Tuning a minibinder against prephenate dehydrogenase

The starting design is an 89-residue minibinder that rests its second and third helices against prephenate dehydrogenase. All structures and binding effects here are computed, and none has been measured.

Target sequence: MKILIIGLGLIGGSMARALKYNTEHYVAGYDIRRDAVRKALLVGAIDEIVENPDNLDGYDVVMLASYPSVTLDFFNVKASLIKKGAYVYDLGGIKRQVCEAGFAAAEKYGFCFVGGHPMAGIQYSGFEASRESLFNNATMLLVPHRDIDVRQLDFTVKLFKACGFTSVKITDAENHDRIIAYTSQLAHVLSNAYVKSPTAPEFKGYSAGSFRDLTRVAHLNAKMWAELFMDNRDNLIREVECLAHSLLEYSDAMKAGDTARLEQLLEDGCKINDEIKADEKK

Starting binder: GKFFEKMMQDLVALFVEFGMSEEDADNLQTIMEAIFILYGNPGDYEKFYEKAKAALELFKDKGILTEKQFNQLLEKIKENLKKADDDNF

On the binder's second helix, T30, A34 and I37 cover a hydrophobic patch formed by target L153, V157, V168 and I170, while D26 and N27 reach target K161. The third helix lies against target V150, R151 and D154. Each round mutates the baseline, meaning the best binder so far.

Round 1. Is predicted binding better or worse with K to L at position 51?

Result: Neither, it is about the same. On the third helix, K51 skims target D147, I148 and V150. Leucine settles against V150, but the closer contact brings no clear benefit, so the baseline stays.

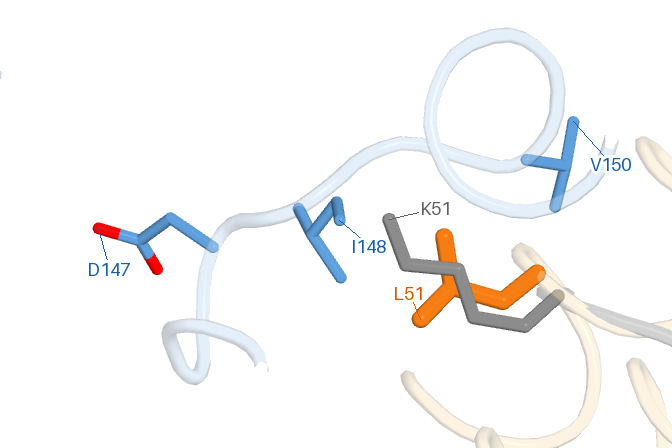
K to L at position 51, with the old side chain gray, the new one orange, and target D147, I148 and V150 blue. The close-ups each come from a single predicted structure, whose polar contacts are dashed; a bond that most other predictions lack is treated as absent in the text.

Round 2. How do N to E at position 27 and T to L at position 30 alter the interaction?

Result: The predicted interaction is greatly diminished. Position 27 loses its hydrogen bond to target K161, and the glutamate lies against target K158 with its charge near the acidic D154. L30 loosens the fit threonine had with target V157 and V168. Either mutation could be responsible, and neither is kept.

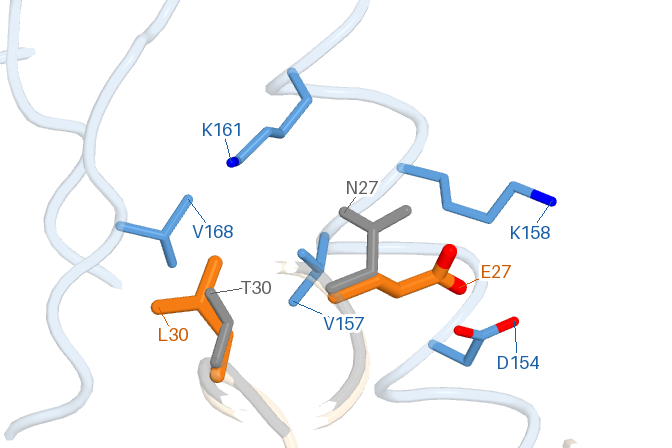
N to E at position 27 and T to L at position 30, with target D154, V157, K158, K161 and V168.

Round 3. Do D to V at position 44 and K to L at position 62 impair binding?

Result: Yes, predicted binding is impaired. On the third helix, V44 loses a faint contact with target R146, and L62 gives up a salt bridge to target D154. Their effects cannot be separated here, and both are dropped.

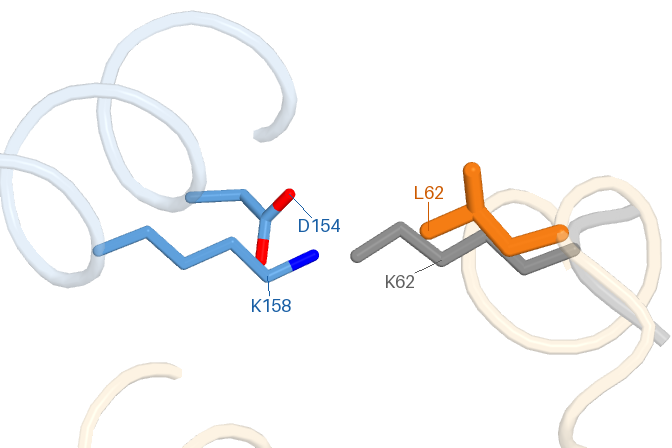
K to L at position 62, with target D154 and K158.

Round 4. If we make L to F at position 58 and K to L at position 62, do we lose affinity?

Result: Yes, predicted affinity falls. L58, on the third helix, rests against target R151 and D154. Phenylalanine also reaches target V150, but binder A54 loses its contact there, and the salt bridge from position 62 disappears again. The baseline stands.

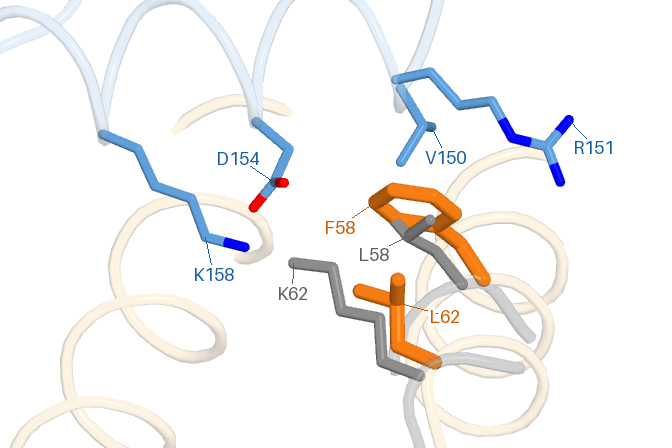
L to F at position 58 and K to L at position 62, with target V150, R151, D154 and K158.

Round 5. Does a variant with A to S at position 54 and L to A at position 58 bind better or worse?

Result: Far worse; predicted binding drops sharply. A54 and L58 normally cover target V150, R151 and D154. The variant cannot be placed reliably on the target, so lost hydrophobic contact is only a plausible explanation. It is discarded.

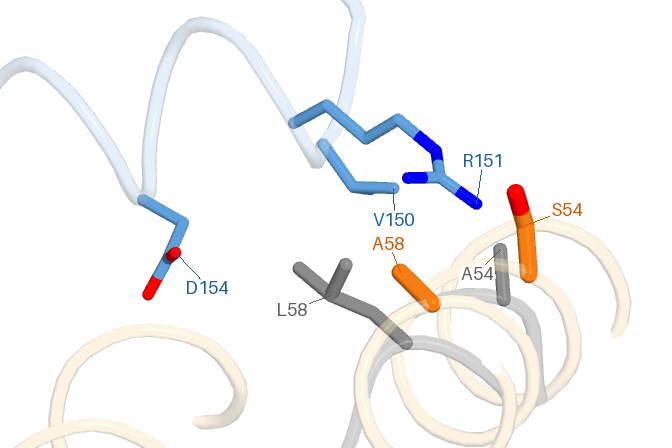
A to S at position 54 and L to A at position 58, with target V150, R151 and D154.

Round 6. What does D to T at position 26 do to the interaction?

Result: It leaves the modelled interaction essentially unaltered. Threonine only brushes target K161, where aspartate forms a salt bridge. That bridge appears dispensable, though without a gain the baseline keeps D26.

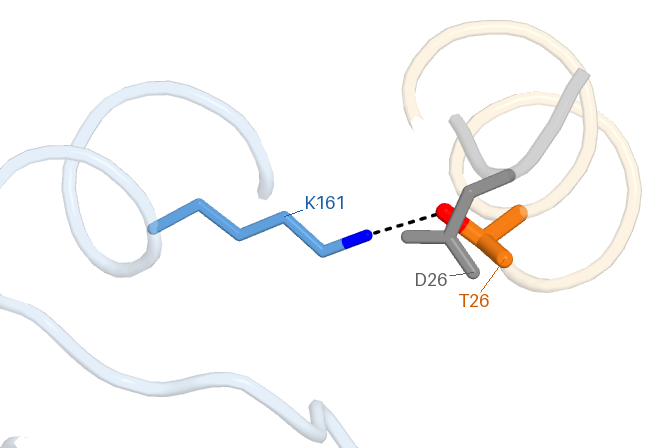
D to T at position 26, with target K161.

Round 7. Does I to E at position 37 impair binding?

Result: No, predicted binding is left intact. Glutamate leans on target I170 as isoleucine does, probably through the carbon portion of its side chain. The baseline is unchanged.

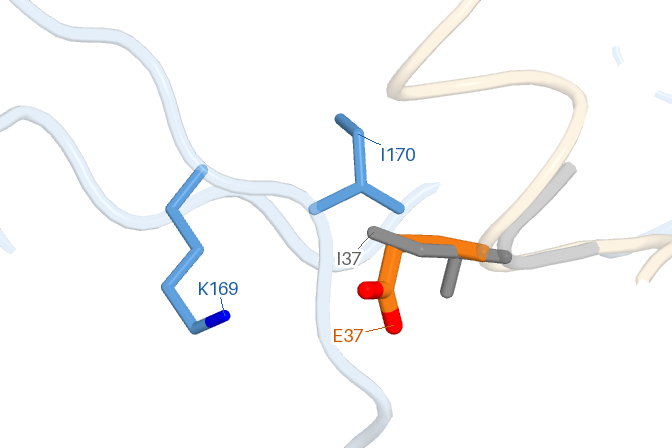
I to E at position 37, with target K169 and I170.

Round 8. Does L to D at position 58 cost affinity?

Result: Yes, computed affinity falls steeply. Aspartate replaces leucine's snug contact with a negative charge beside target D154, and binder A54 comes away from target V150. Repulsion and lost packing probably both contribute, and L58 stays.

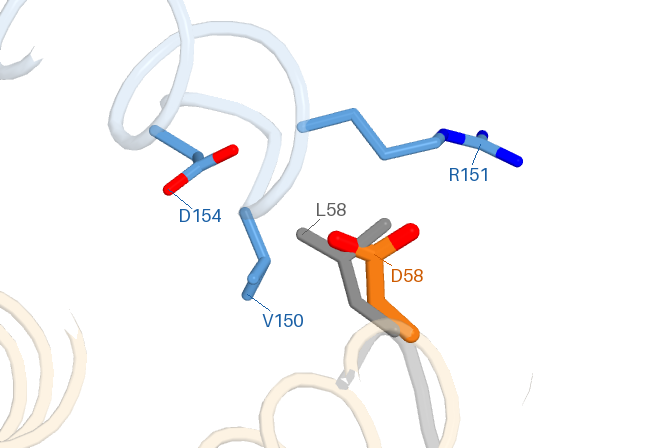
L to D at position 58, with target V150, R151 and D154.

Round 9. Is binding better or worse with N to V at position 27?

Result: Better; predicted binding improves. The hydrogen bond to target K161 gives way to close contact with target V157 and K158. A small hydrophobic side chain seems to suit that valine and the lysine's carbon stem. This variant becomes the baseline.

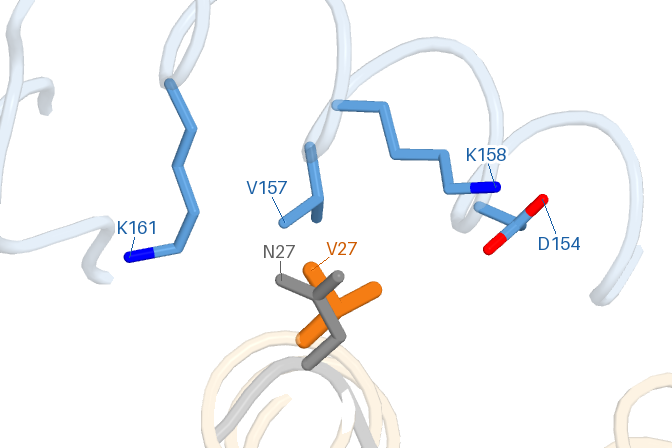
N to V at position 27, with target D154, V157, K158 and K161.

Round 10. How do A to G at position 34 and L to T at position 58 change the interaction?

Result: The predicted interaction is diminished. A34 nestles against target L153 and I170, whereas glycine only grazes I170. T58 makes just glancing contact with target V150 and R151, and binder I37 and A54 lose their packing too. Both helices seem to fit more loosely, and the pair is dropped.

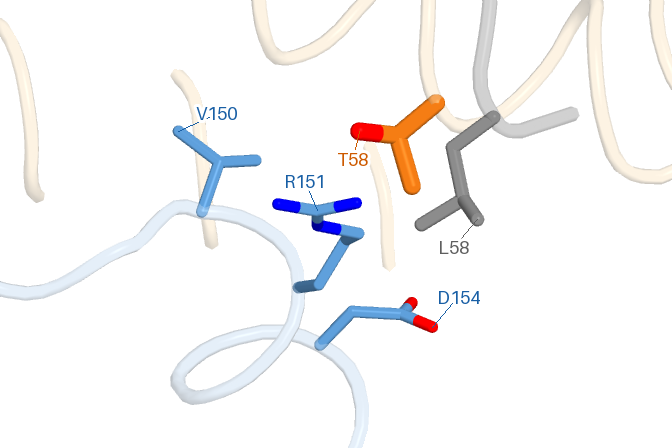
L to T at position 58, with target V150, R151 and D154.

Round 11. Does L to F at position 58, on its own, impair binding?

Result: Yes, modelled binding is impaired. The ring keeps leucine's contacts with target R151 and D154 and adds V150, but binder A54 again loses V150. The extra bulk may prop the helix away, and leucine is retained.

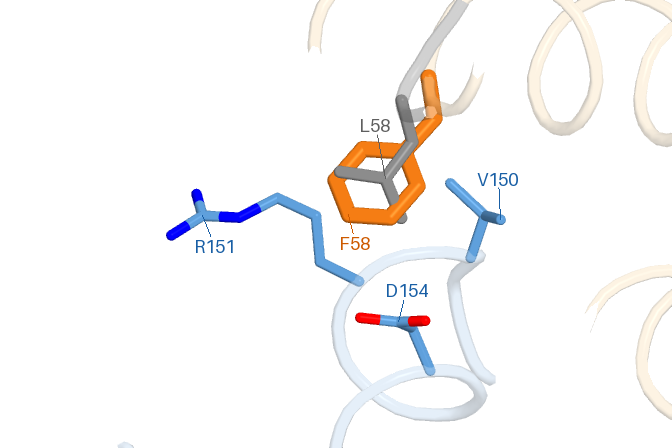
L to F at position 58, with target V150, R151 and D154.

Round 12. If we make L to Y at position 58, do we lose affinity?

Result: Yes, expected affinity falls. Tyrosine covers the same residues as phenylalanine and adds a hydrogen bond to target D154. However, binder A54 and Y39 lose their packing against target V150 and R146, respectively. The new bond apparently cannot offset a poorer fit, so the baseline holds.

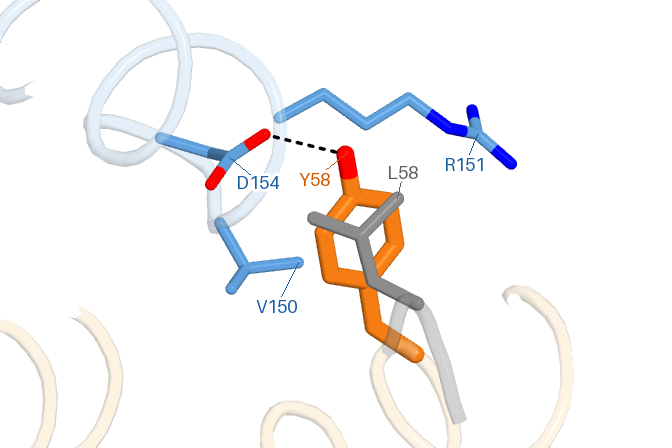
L to Y at position 58, with target V150, R151 and D154.

Round 13. How does a variant with I to R at position 37 and F to Y at position 59 compare with the baseline?

Result: It fares better; predicted binding improves. Arginine preserves the contact with target I170 and adds a salt bridge to target D172. On the third helix, F59 hardly reaches target D154, while tyrosine's hydroxyl can hydrogen-bond to it. Either or both could explain the gain, and both join the baseline.

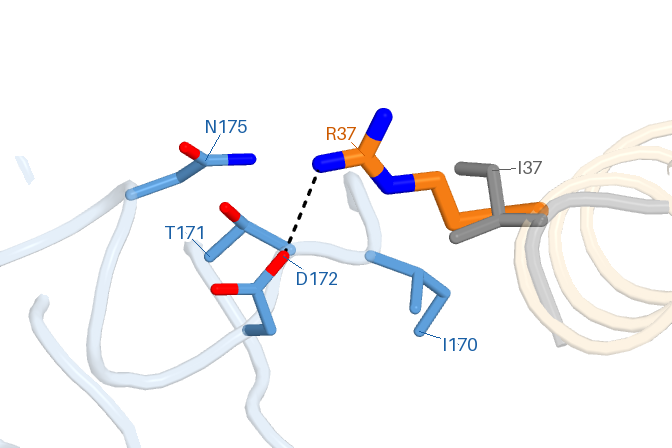
I to R at position 37, with target I170, T171, D172 and N175.

Round 14. How does K to M at position 62 affect the interaction?

Result: The computed interaction is about the same. Methionine gives up the salt bridge to target D154 but also removes a positive charge near target K158, and the two effects may cancel. K62 remains.

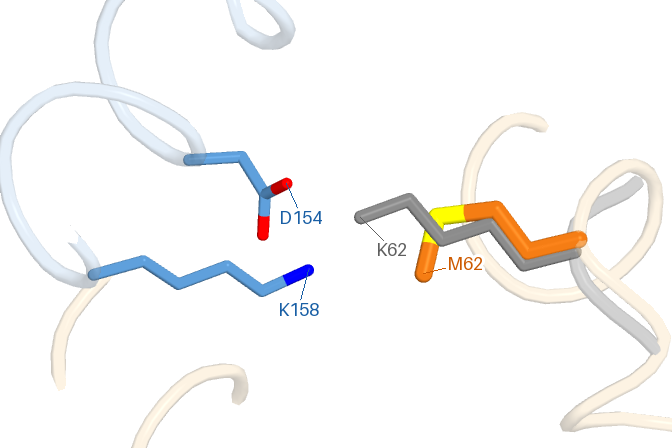
K to M at position 62, with target D154 and K158.

Round 15. Do Y to F at position 45 and K to Q at position 51 impair binding?

Result: No, predicted binding is left intact. Position 45, on the third helix, has no lasting target contact with either ring. K51 rests on target V150 in this baseline, and glutamine only skims target I148 and V150, apparently at little cost. Neither mutation is adopted.

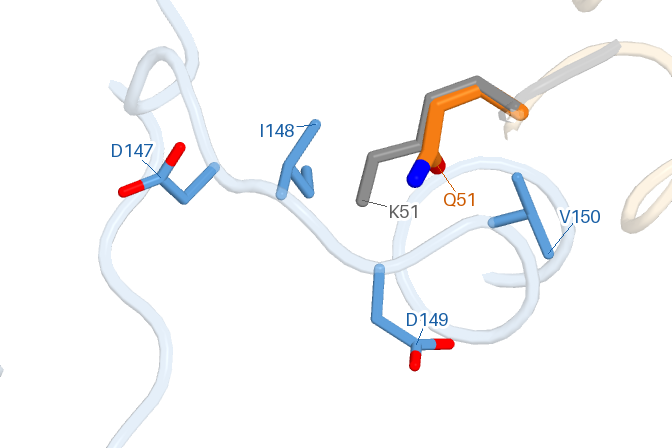
K to Q at position 51, with target D147, I148, D149 and V150.

Round 16. Do we lose affinity with L to Y at position 58 and Y to E at position 59?

Result: Yes, predicted affinity falls. Y58 still lies against target R151 and D154. E59 trades the hydrogen bond to target D154 for a salt bridge to target K158, while bringing its negative charge close to D154. Since Y58 alone is already unfavorable, glutamate's share is unclear. Both are dropped.

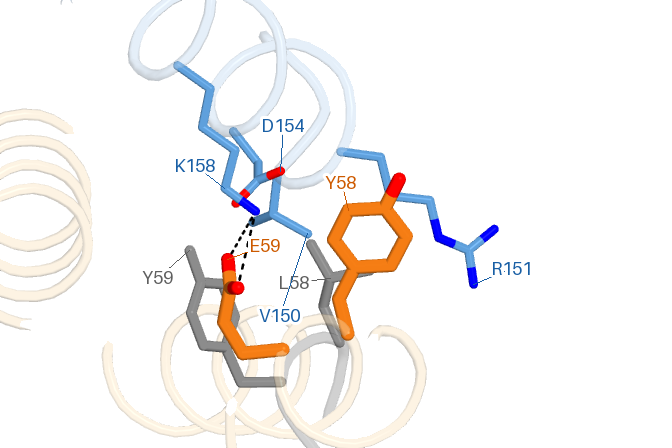
L to Y at position 58 and Y to E at position 59, with target V150, R151, D154 and K158.

Round 17. Is binding better or worse with N to K at position 41?

Result: Neither, predicted binding is about the same. This loop position makes no consistent target contact before or after. Binder V27 regains contact with target V157, to no evident effect, and the baseline stays.

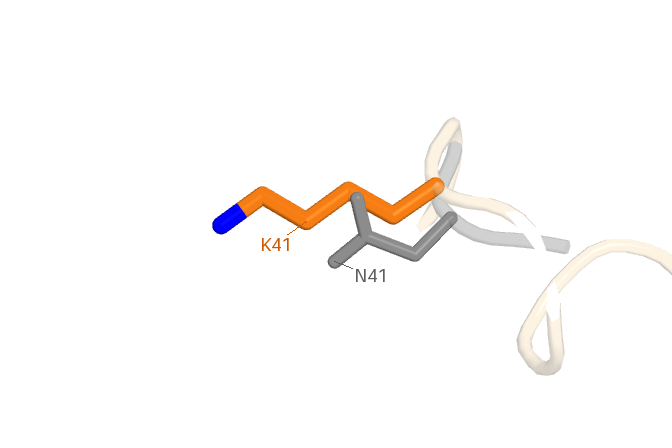
N to K at position 41, with no target residue near enough to draw.

The best design carries N to V at position 27, I to R at position 37 and F to Y at position 59. It is predicted to bind far better than the starting design, with a confidently modelled interface.

Final binder: GKFFEKMMQDLVALFVEFGMSEEDADVLQTIMEAIFRLYGNPGDYEKFYEKAKAALELYKDKGILTEKQFNQLLEKIKENLKKADDDNF

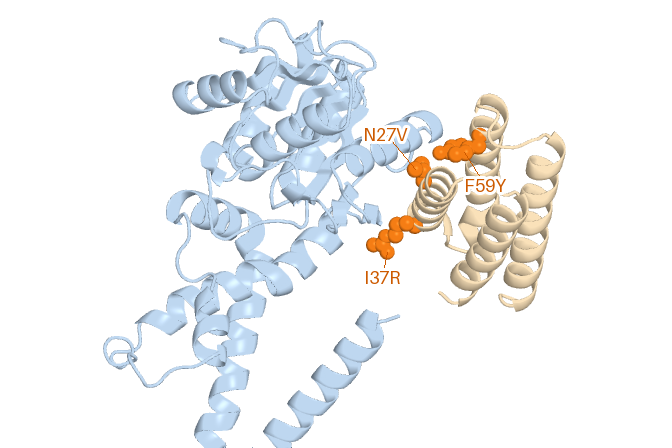
The final complex, with the target pale blue, the binder pale orange and the mutated side chains as orange spheres.

The predictions favor a closely fitted hydrophobic center with polar partners around it. On the binder's second helix, that means valine at position 27 beside target K158, with compact T30 and A34 over the hydrophobic patch, although those two are only tested alongside other mutations. On the third helix, it means leucine at position 58 against target R151 and D154, with little A54 close to target V150. Binder R37 and Y59 are favored as a pair, offering a positive charge to target D172 and a hydrogen bond to target D154.

Binder positions 26, 41, 45 and 51 tolerate the mutations tried, and position 62 accepts methionine. The predictions argue against aromatic rings at position 58, against combinations that shrink the central side chains, and against placing negative charge beside target D154.